# Binder Design Notes: An Antibody Fv against a Chemotaxis Signal Transduction Protein

The target is the chemotaxis signal transduction protein from *Caldibacillus debilis*, possibly one domain of it.

Target sequence: MATGLEEKELKMVVFAVNGKEYALDIRYVLSIERMMNITRVPGVAPYIKGVINLRGMITPVIDLRTRFSAGEKEWDEDTRIIIVTFGDKMVGLIVDAASDVLSIPGADIEPHPDLTEGETDGFIEGVIKQDNRLFNVLKIDKVLNLTEER

Starting antibody Fv, heavy and light chains each numbered sequentially from their own first residue: VH: QVQLVQSGAEVKKPGASVKVSCKASGYNFTFYEMNWVRQATGQGLEWMGGMKVGLGITGYAQKFQGRVTMTTNTAISTAYMELSSLRSEDTAVYYCVRFIREYNLGLQGSEEDPWGQGTLVTVSS VL: QSVLTQPPSASGTPGQRVTISCSGSSSNIGSYGVSWYQQLPGTAPKLLIYSNNKRPSGVPDRFSGSKSGTSASLAIGGLQSEDEADYYCAAEDDSSYFGTVFGGGTRLTVL

Folding the sequences together gives this model.
């Protein structure tokens, strides 16, 4: 197959936060878990809700509503924790729901329309439009705050 | 100790199916991918497919698409590969393997690349 | 045909340094780390090198790996009779999700 004429097929985990849909490359996703007991850790950023015991692994968890400054929501039976890895970090992402995996050509990811500095926060890499739905593709390193370790 | 133990050798007729098992131990089975590689006698290594175990999502090599099915039973940390419509050229040793992946290097035990001992499948008329 | 290209054979005498090449493309070696495997007859492959040049615990430092562009090389210094084996390169490949592609293998003979 000639790689110069065709885009790589991507698989994305789809999840919801505050009525919006997001996507994340499944290479970064280990599993999707139901809510479990969270042990609070003092002195961390507000979006870091604490740690969980994931089958013997102590794993920090981030609430994406709080990370995106989208208000608070009481967790319910649809709430999920998406376990992700990036680099040497393993982190749980608390989301309102997670239920689908999409297969899309990489060329179908459109640039984020708001590429201006400032208020975008830079969490979104691009967007996917499929079946009258819009999915915001996450920049996982920005969500995890990895580029600010200096 | 990280270990992969496979089911025993099989003899099949053309047109039949075979299902090979691979029991994992010594690591968190659902945190890693499980892959299957085969090697015909005197030939090289050939990737067949793999599964991201925690998500249950598979990817198969194009050559095997439609004939191979990979599944798991996570309660007993066991992966399975089933190959249908067997032909004589499917005679090979079949390995399960957990490859080292760059995106897993932060996990405990991720710098190991365990292979099962291999399962010989012979397809003869 | 194998996706990655290796010479089918190589040889050397004890004490020599031997290199084995592996050629791929931007969709595999150009984008992903290269692994090398040693396979003795009747046994499963054993990892020698991962991430281009890293050795797992227990692999002697006379085995080394390198990568340049879409090509990789395994070097075996201080060649010993027990190094006689088949050697395979491997890398992830964009053509299959989770996929690994292999070279065709190189049979190393120690003279």
């Amino acid at each position: 197959m000639a790689t110069g004429l065709e885009e790589k097929e991507l698989k994305m985990v789809v999840f919801a936060v505050n009525g919006k849909e997001y996507a994340l490359d499944i290479r970064y996703v280990l599993s999707i878990e139901r809510m479990m007991n969270i042990t609070r850790v003092p002195g961390v950023a507000p979006y870091i809700k604490g740690v969980i015991n994931l089958r013997g692994m102590i794993t920090p968890v981030i609430d994406l509503r709080t990370r995106f400054s989208a208000g608070e929501k009481e967790w319910d039976e649809d709430t999920r924790i998406i376990i992700v890895t990036f680099g040497d970090k393993m982190v749980g992402l608390i989301v309102d729901a997670a239920s689908d995996v999409l297969s899309i050509p990489g060329a179908d990811i459109e640039p984020h329309p708001d590429l201006t500095e400032g208020e975008t926060d830079g969490f979104i890499e691009g967007v996917i439009k499929q079946d009258n739905r819009l999915f915001n593709v996450l920049k996982i390193d920005k969500v995890l705050n990895l580029t600010e370790e200096r | 100790q990280v270990q992969l133990v496979q089911s025993g050798a099989e003899v099949k007729k053309p047109g039949a199916s075979v299902k090979v098992s691979c029991k994992a131990s010594g690591y968190n089975f659902t945190f890693y991918e499980m892959n299957w590689v085969r090697q015909a006698t005197g030939q090289g290594l050939e990737w067949m497919g793999g599964m991201k175990v925690g998500l249950g999502i598979t990817g198969y090599a194009q050559k095997f698409q439609g004939r191979v099915t990979m599944t798991t039973n996570t309660a007993i940390s066991t992966a399975y590969m089933e190959l249908s419509s067997l032909r004589s050229e499917d005679t090979a040793v079949y390995y399960c393997v957990r490859f080292i992946r760059e995106y897993n290097l932060g996990l405990q035990g991720s710098e190991e690349d365990p292979w099962g001992q291999g399962t010989l499948v012979t397809v003869s008329s | 045909q194998s996706v990655l290209t290796q010479p089918p054979s190589a040889s050397g005498t004890p004490g020599q340094r031997v290199t084995i090449s592996c050629s791929g493309s931007s969709s595999n070696i150009g984008s992903y780390g290269v692994s090398w495997y040693q396979q003795l007859p009747g046994t499963a492959p054993k990892l020698l090198i991962y991430s281009n040049n890293k050795r797992p615990s227990g692999v002697p430092d006379r085995f080394s790996g390198s990568k340049s562009g879409t090509s990789a090389s395994l070097a075996i210094g201080g060649l010993q009779s027990e190094d006689e084996a088949d050697y395979y390169c491997a890398a992830e490949d964009d053509s299959s999700y989770f996929g690994t592609v292999f070279g065709g293998g190189t049979r190393l003979t120690v003279l």

The structures and the effects of every mutation here are computed, the effects from scores of the modelled interface, and no experiment has tested them.

## 1. Heavy T30G with light D94R

The first trial makes two mutations: T to G at position 30 of the heavy chain and D to R at position 94 of the light chain. Heavy T30, in CDR-H1, hydrogen-bonds to the target's R55. Light D94, in CDR-L3, rests against the target's K8, a negative side chain beside a positive one.

Against the baseline, the starting design, this pair likely loses on binding, and by a wide margin. The baseline stays as it is. In the new model, G30 only grazes the target's L30, and R94 has little more than a brush with K8. Heavy K52 also loses its packing against the target's I26. A likely contributor is charge: arginine at light 94 sets positive against positive. The two mutations arrive together, so their shares cannot be separated.

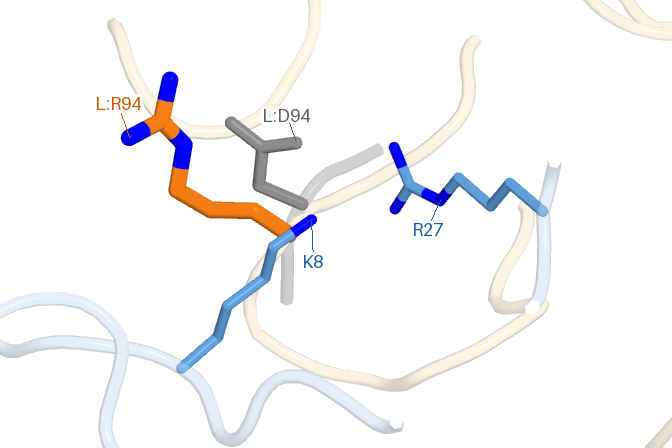
Light D94R, with the old side chain in gray, the new one in orange and the target's K8 and R27 in blue. In every panel, a dashed line is a polar contact in that particular model; the text counts only contacts that most of the models share.

## 2. Heavy L55Y with heavy G106L

Both mutations are in the heavy chain: L to Y at position 55, in CDR-H2, and G to L at position 106, in CDR-H3. L55 sits in a largely greasy patch, packed against the target's I26, V29, S31 and I32. G106 has no side chain and makes only light contact with the target's G87 and D88.

The L55Y and G106L change seems to hurt predicted binding badly, so the baseline is unchanged. The model no longer settles on a trustworthy arrangement of the two proteins, which means no new contacts can be read from it. One plausible reason is size, since both replacements are bulkier than the residues they displace. Which of them does the damage is left open.

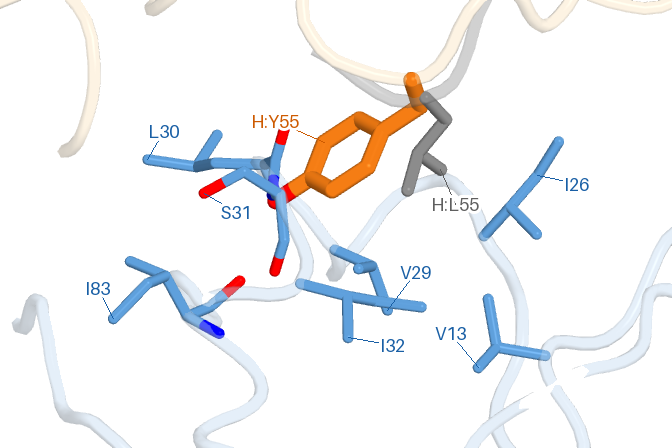
Heavy L55Y, laid onto the earlier design's pose, near the target's I26, V29, S31 and I32.

## 3. Light Y32R with light Y97R

This trial turns to the light chain: Y to R at position 32, in CDR-L1, and Y to R at position 97, in CDR-L3. Y32 hydrogen-bonds to the target's R27. Y97 lies across the target's K11, I26 and R27, its aromatic ring covering a surface that is partly greasy and partly positive.

If this binder is edited by Y32R and Y97R, it is predicted to bind the target much less strongly. The baseline stands. Again the model gives no dependable placement, so the fate of either arginine at the interface is unknown. The likely problem is charge: two new positive groups are brought to a region where the target already presents K11 and R27.

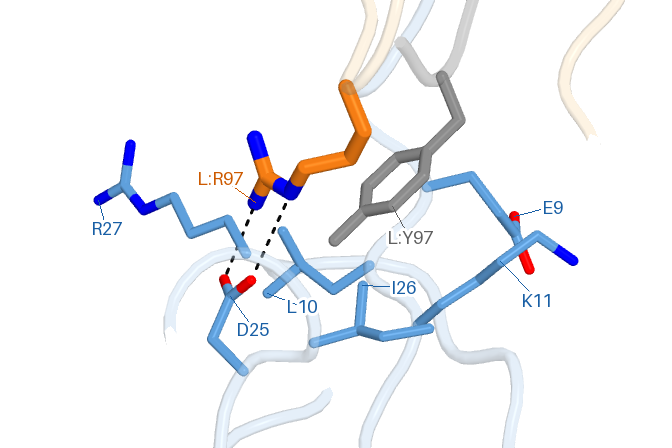
Light Y97R, with the target's K11, I26 and R27.

## 4. Heavy L55I with heavy G106L

Here the heavy chain takes L to I at position 55 and G to L at position 106. In the baseline, L55 still packs on the target's I26, V29, S31 and I32, and G106 still skims G87 and D88. Compared with the tyrosine tried earlier at 55, isoleucine is a conservative swap: same size as leucine, still hydrophobic, but branched differently.

For L55I with G106L, predicted binding to the target is far lower, and the baseline is kept. The binder now sits differently on the target. I55 packs on L30 and T85, while L106 packs on I32, S99 and D100. Both side chains find partners, but in a different arrangement that is predicted to be poorer. G106L is common to this trial and the L55Y one, so bulk at 106 may be part of the trouble, though neither trial isolates it.

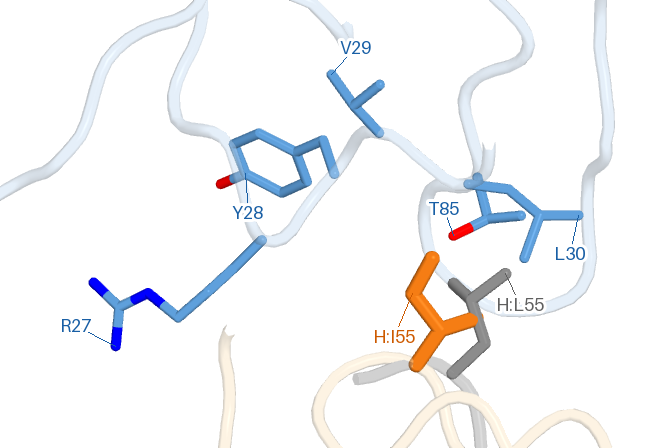
Heavy L55I, with the old binder laid onto the new pose, near the target's L30 and T85.

## 5. Heavy I57V with heavy E111P

The heavy chain now takes I to V at position 57, in CDR-H2, and E to P at position 111, in CDR-H3. I57 packs on the target's I26 and V101. E111 has no steady contact with the target.

Under I57V and E111P, the interface with the target is expected to become stronger. This design becomes the new baseline, so V57 and P111 are carried forward. V57 keeps its packing on I26, gains K11 and gives up V101, while P111 remains out of contact. This exchange of neighbors does not clearly explain the gain, and either mutation could be responsible.

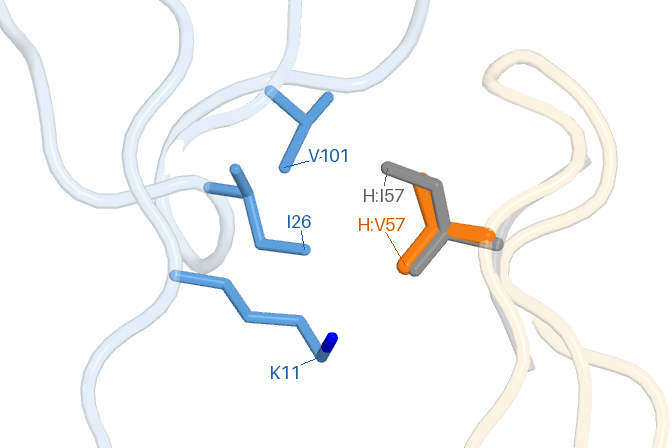
Heavy I57V, with the target's K11, I26 and V101.

## 6. Heavy T30G with heavy P111E

This trial repeats T to G at heavy position 30, now without the light-chain change, and returns heavy position 111 from P to E. T30 still hydrogen-bonds to the target's R55. P111 touches nothing steadily.

Basically, T30G with P111E pushes predicted binding downward, and the baseline does not move. G30 just skims the target's L30, and E111 makes no steady contact. The simplest reading is that glycine has no side chain with which to hold R55. Undoing the proline may also matter, even though the contacts do not show how.

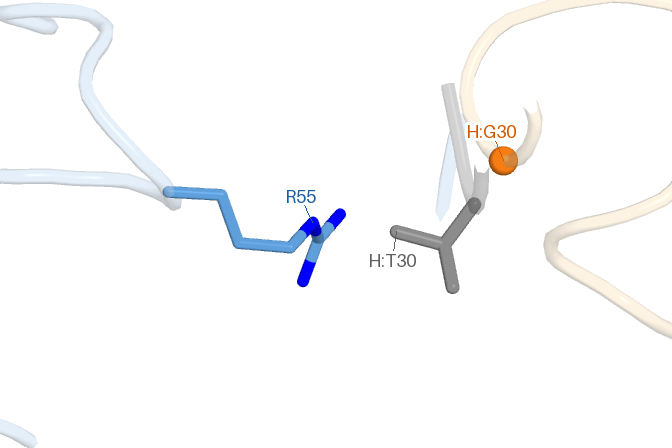
Heavy T30G, with the target's R55.

## 7. Heavy F31Y with heavy G106P

The mutations are F to Y at heavy position 31, in CDR-H1, and G to P at heavy position 106. F31 is buried against the target's L54, M57 and M90, a setting that suits an aromatic ring. G106 lightly touches G87 and D88.

Against the baseline, F31Y with G106P likely ties on binding, so it is not adopted. Y31 keeps the old packing, adds L30, and hydrogen-bonds to the backbone of L54. P106 only grazes D88. Elsewhere, heavy E102 and L105 form backbone-to-backbone hydrogen bonds with the target's G87, and V57 reaches V101. On the other side of the ledger, T30 loses its bond to R55, and K52 loses both its packing on I26 and its bond to the backbone of V29. The gains and losses may roughly cancel.

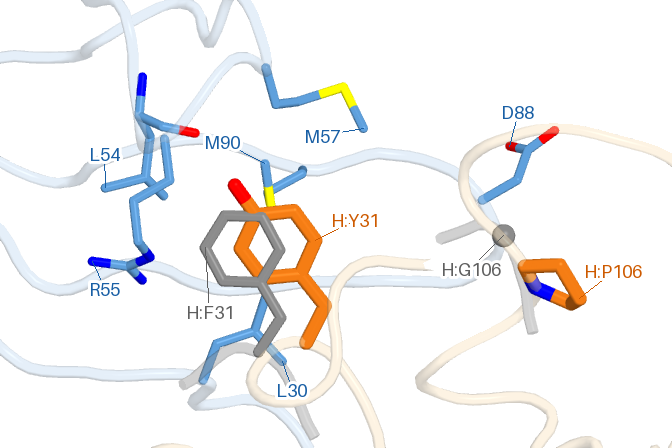
Heavy F31Y and G106P, with the target's L30, L54, M57, D88 and M90.

## 8. Heavy T30A with light Y32A

Alanine now replaces two residues: T to A at heavy position 30 and Y to A at light position 32. Heavy T30 holds the target's R55 by a hydrogen bond. Light Y32, in the current baseline, makes only slight contact with K8 and R27.

The T30A and Y32A change seems to hurt, by prediction, and the baseline remains. A30 makes faint contact with L30 and R55, and A32 has no steady contact at all. Alanine's small, nonpolar side chain cannot hydrogen-bond, which probably costs the grip on R55. The loss of the tyrosine may add to this.

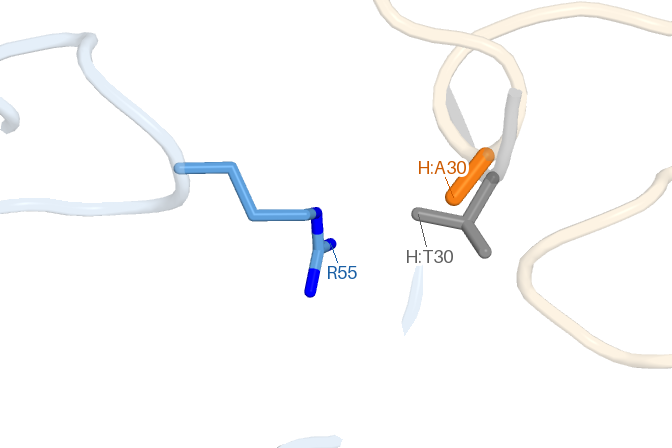
Heavy T30A, with the target's R55.

## 9. Heavy N28T with heavy V57I

Two heavy-chain mutations are made: N to T at position 28, in CDR-H1, and V to I at position 57, which restores the starting residue there. N28 has a marginal contact with the target's R55. V57 packs on K11 and I26.

If this binder is edited by N28T and V57I, it is predicted to bind the target less strongly. The baseline holds. T28 still has only a marginal contact with R55. I57 keeps K11 and I26 and regains V101, so the count of neighbors rises while predicted binding falls. The contacts do not explain this. The result does agree in direction with the earlier I57V trial, though each trial has a second mutation.

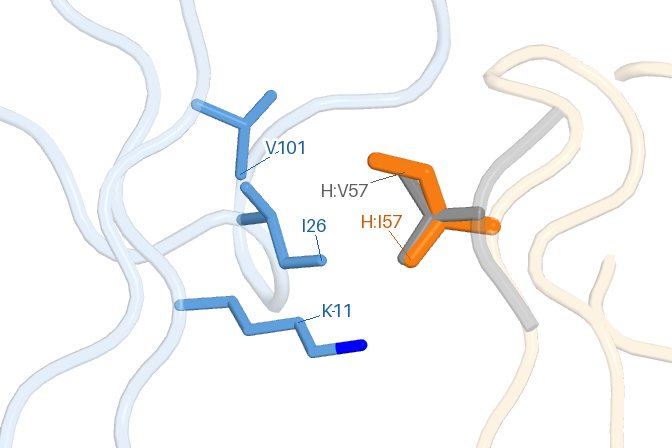
Heavy V57I, with the target's K11, I26 and V101.

## 10. Heavy G54S with heavy G106D

Two heavy-chain glycines are replaced: G to S at position 54, in CDR-H2, and G to D at position 106. G54 lightly touches the target's L30 and S31, and G106 does the same with G87 and D88.

For G54S with G106D, predicted binding to the target is lower, and the baseline is retained. S54 does gain something, a hydrogen bond to the backbone of L30 and packing on S31. D106 loses steady contact. Nearby, K52 no longer packs on R27, and L55 gives up V29 and S31. It may be that the new polar contact is paid for by its neighbors, so one added hydrogen bond is no guarantee of a better interface.

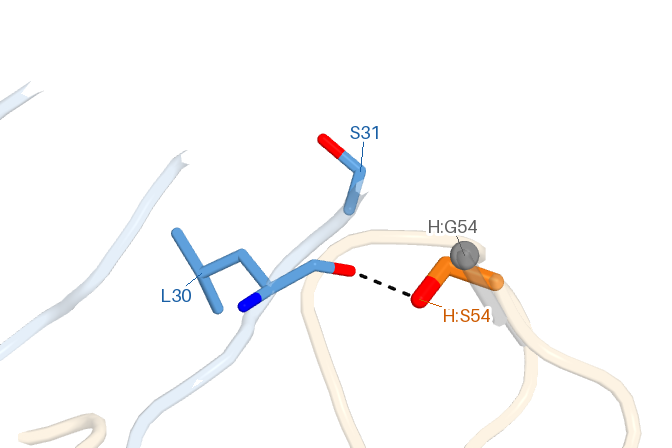
Heavy G54S, with the target's L30 and S31.

## 11. Heavy K52R with heavy Y103K

The heavy chain takes K to R at position 52, in CDR-H2, and Y to K at position 103, in CDR-H3. K52 packs on the target's I26 and R27, and its side chain hydrogen-bonds to the backbone of V29. Y103 packs on R27, while its own backbone hydrogen-bonds to T85.

Under K52R and Y103K, the interface with the target is expected to become much weaker, so the baseline stays. R52 hydrogen-bonds to the backbones of I26 and V29 but loses its packing. K103 keeps both the packing on R27 and the backbone bond to T85. A reasonable inference is that lysine at 103 trades an aromatic ring for a positive charge beside the positive R27. The share due to K52R is unknown.

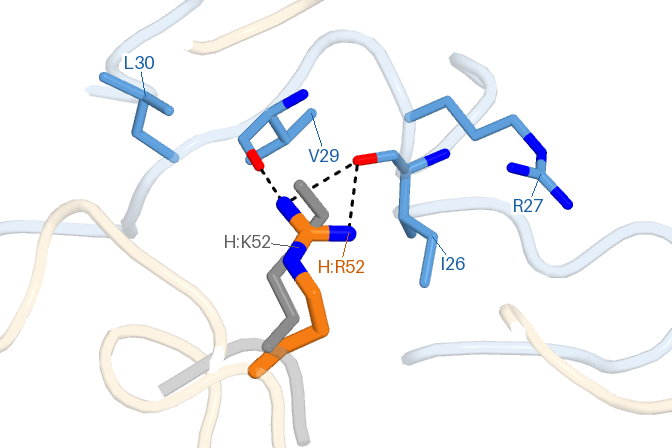
Heavy K52R, with the target's I26, R27 and V29.

## 12. Heavy N104L with heavy D113S

Both mutations fall in CDR-H3 of the heavy chain: N to L at position 104 and D to S at position 113. Neither N104 nor D113 has a steady contact with the target.

Basically, N104L with D113S pushes predicted binding upward. This design is the new baseline, carrying L104 and S113 along with V57 and P111. L104 now makes light contact with the target's L30 and T85, and V57 packs on V101 as well. S113 remains out of contact. Leucine's greasy side chain plausibly suits the neighborhood of L30 better than polar asparagine, but D113S could also contribute.

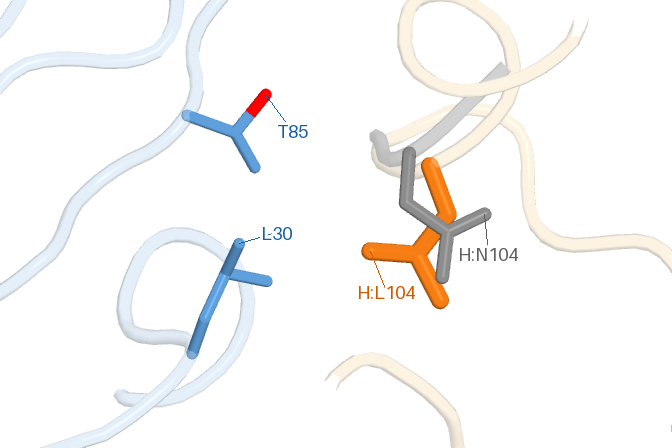
Heavy N104L, with the target's L30 and T85.

## 13. Heavy T30E with heavy T58S

The mutations are T to E at heavy position 30 and T to S at heavy position 58, in CDR-H2. T30 hydrogen-bonds to the target's R55, and T58 has a slight contact with K11. Glutamate brings a negative charge to a part of the target that has positive residues.

Against the baseline, T30E with T58S likely loses on binding, by a large margin, and is not kept. E30 forms a salt bridge with the target's R27, not R55, and S58 has no steady contact. The whole binder is also placed differently. Attraction between opposite charges may favor this other arrangement, in which a good local contact does not make a good interface.

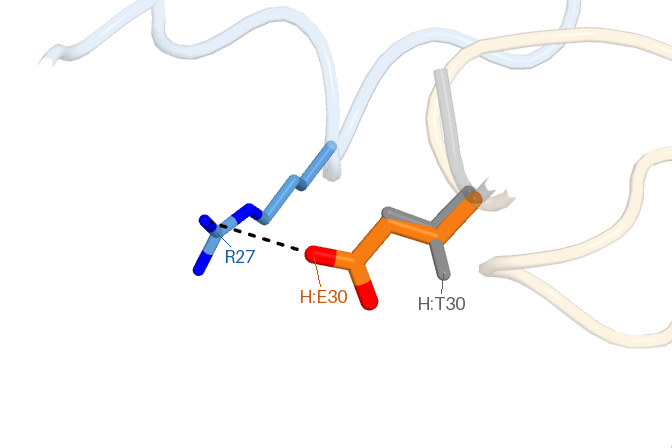
Heavy T30E, with the old binder laid onto the new pose, near the target's R27.

## 14. Heavy T30E with heavy Y32F

T to E at heavy position 30 returns, now with Y to F at heavy position 32, also in CDR-H1. T30 has its hydrogen bond to the target's R55. Heavy Y32, unlike the light-chain residue of the same number, has no steady contact with the target.

The T30E and Y32F change seems to hurt predicted binding, and the baseline is unchanged. E30 again pairs with R27 in a salt bridge, the pose again differs, and F32 stays out of contact. With glutamate at 30 in both trials, the shift away from R55 is the shared feature and the likelier cause.

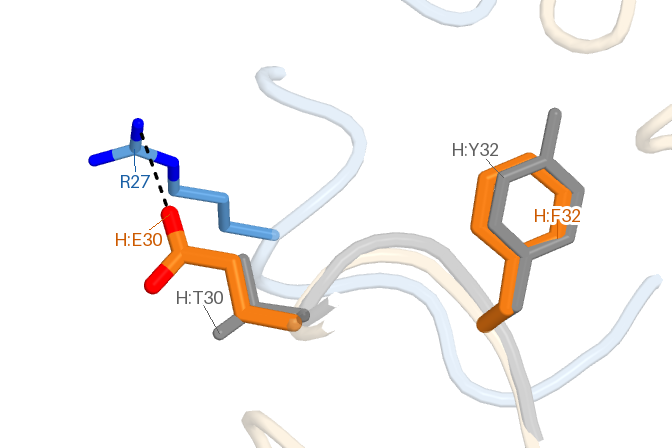
Heavy T30E and Y32F, with the old binder laid onto the new pose, near the target's R27.

## The final design

The best design is the one from trial 12, which differs from the start by heavy I57V, N104L, E111P and D113S. It is predicted to bind far better than the starting design, with moderate confidence in its modelled interface.

Final design, heavy chain then light chain: VH: QVQLVQSGAEVKKPGASVKVSCKASGYNFTFYEMNWVRQATGQGLEWMGGMKVGLGVTGYAQKFQGRVTMTTNTAISTAYMELSSLRSEDTAVYYCVRFIREYLLGLQGSPESPWGQGTLVTVSS VL: QSVLTQPPSASGTPGQRVTISCSGSSSNIGSYGVSWYQQLPGTAPKLLIYSNNKRPSGVPDRFSGSKSGTSASLAIGGLQSEDEADYYCAAEDDSSYFGTVFGGGTRLTVL

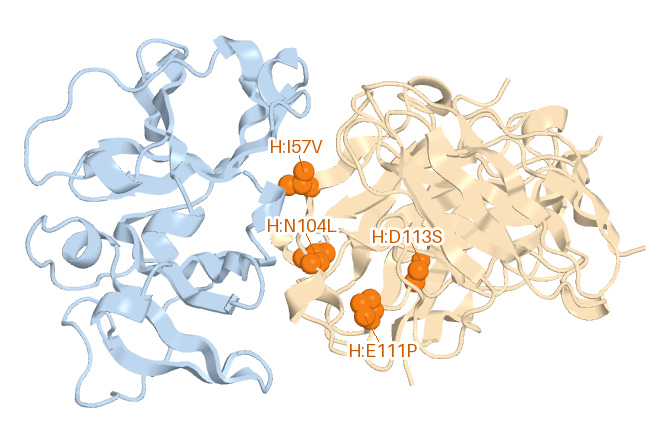
The whole final complex, with the target in pale blue, the binder in pale orange and the side chains that differ from the start as orange spheres.

## What this target wants from a binder

The predictions favor a greasy core with polar and charged contacts around it. In the heavy chain, position 31 calls for an aromatic residue against the target's L30, L54, M57 and M90; phenylalanine serves, and tyrosine looks tolerable. Position 55 favors leucine against I26, V29, S31 and I32, although both alternatives were tested alongside G106L. Position 57 favors valine over isoleucine in two opposite swaps, each with a partner mutation. Leucine at 104 looks useful near L30, with the same caution.

Around that core, heavy position 30 favors threonine, a small side chain that can hydrogen-bond to R55. Glycine, alanine and glutamate all do worse there, always in company. Lysine at 52 and tyrosine at 103 are best left alone, since changing them together is costly.

The light chain faces the target's positive K8, K11 and R27. Tyrosines at 32 and 97 and aspartate at 94 suit it, and the predictions speak against adding arginine at these positions. Negative charge is not a cure-all, however, as glutamate at heavy 30 shows.

Finally, the predictions advise caution with the glycines at heavy 54 and 106. Leucine or aspartate at 106 appears only in losing pairs, while proline there appears in a tie. A new contact is worth having only if the rest of the interface stays in place.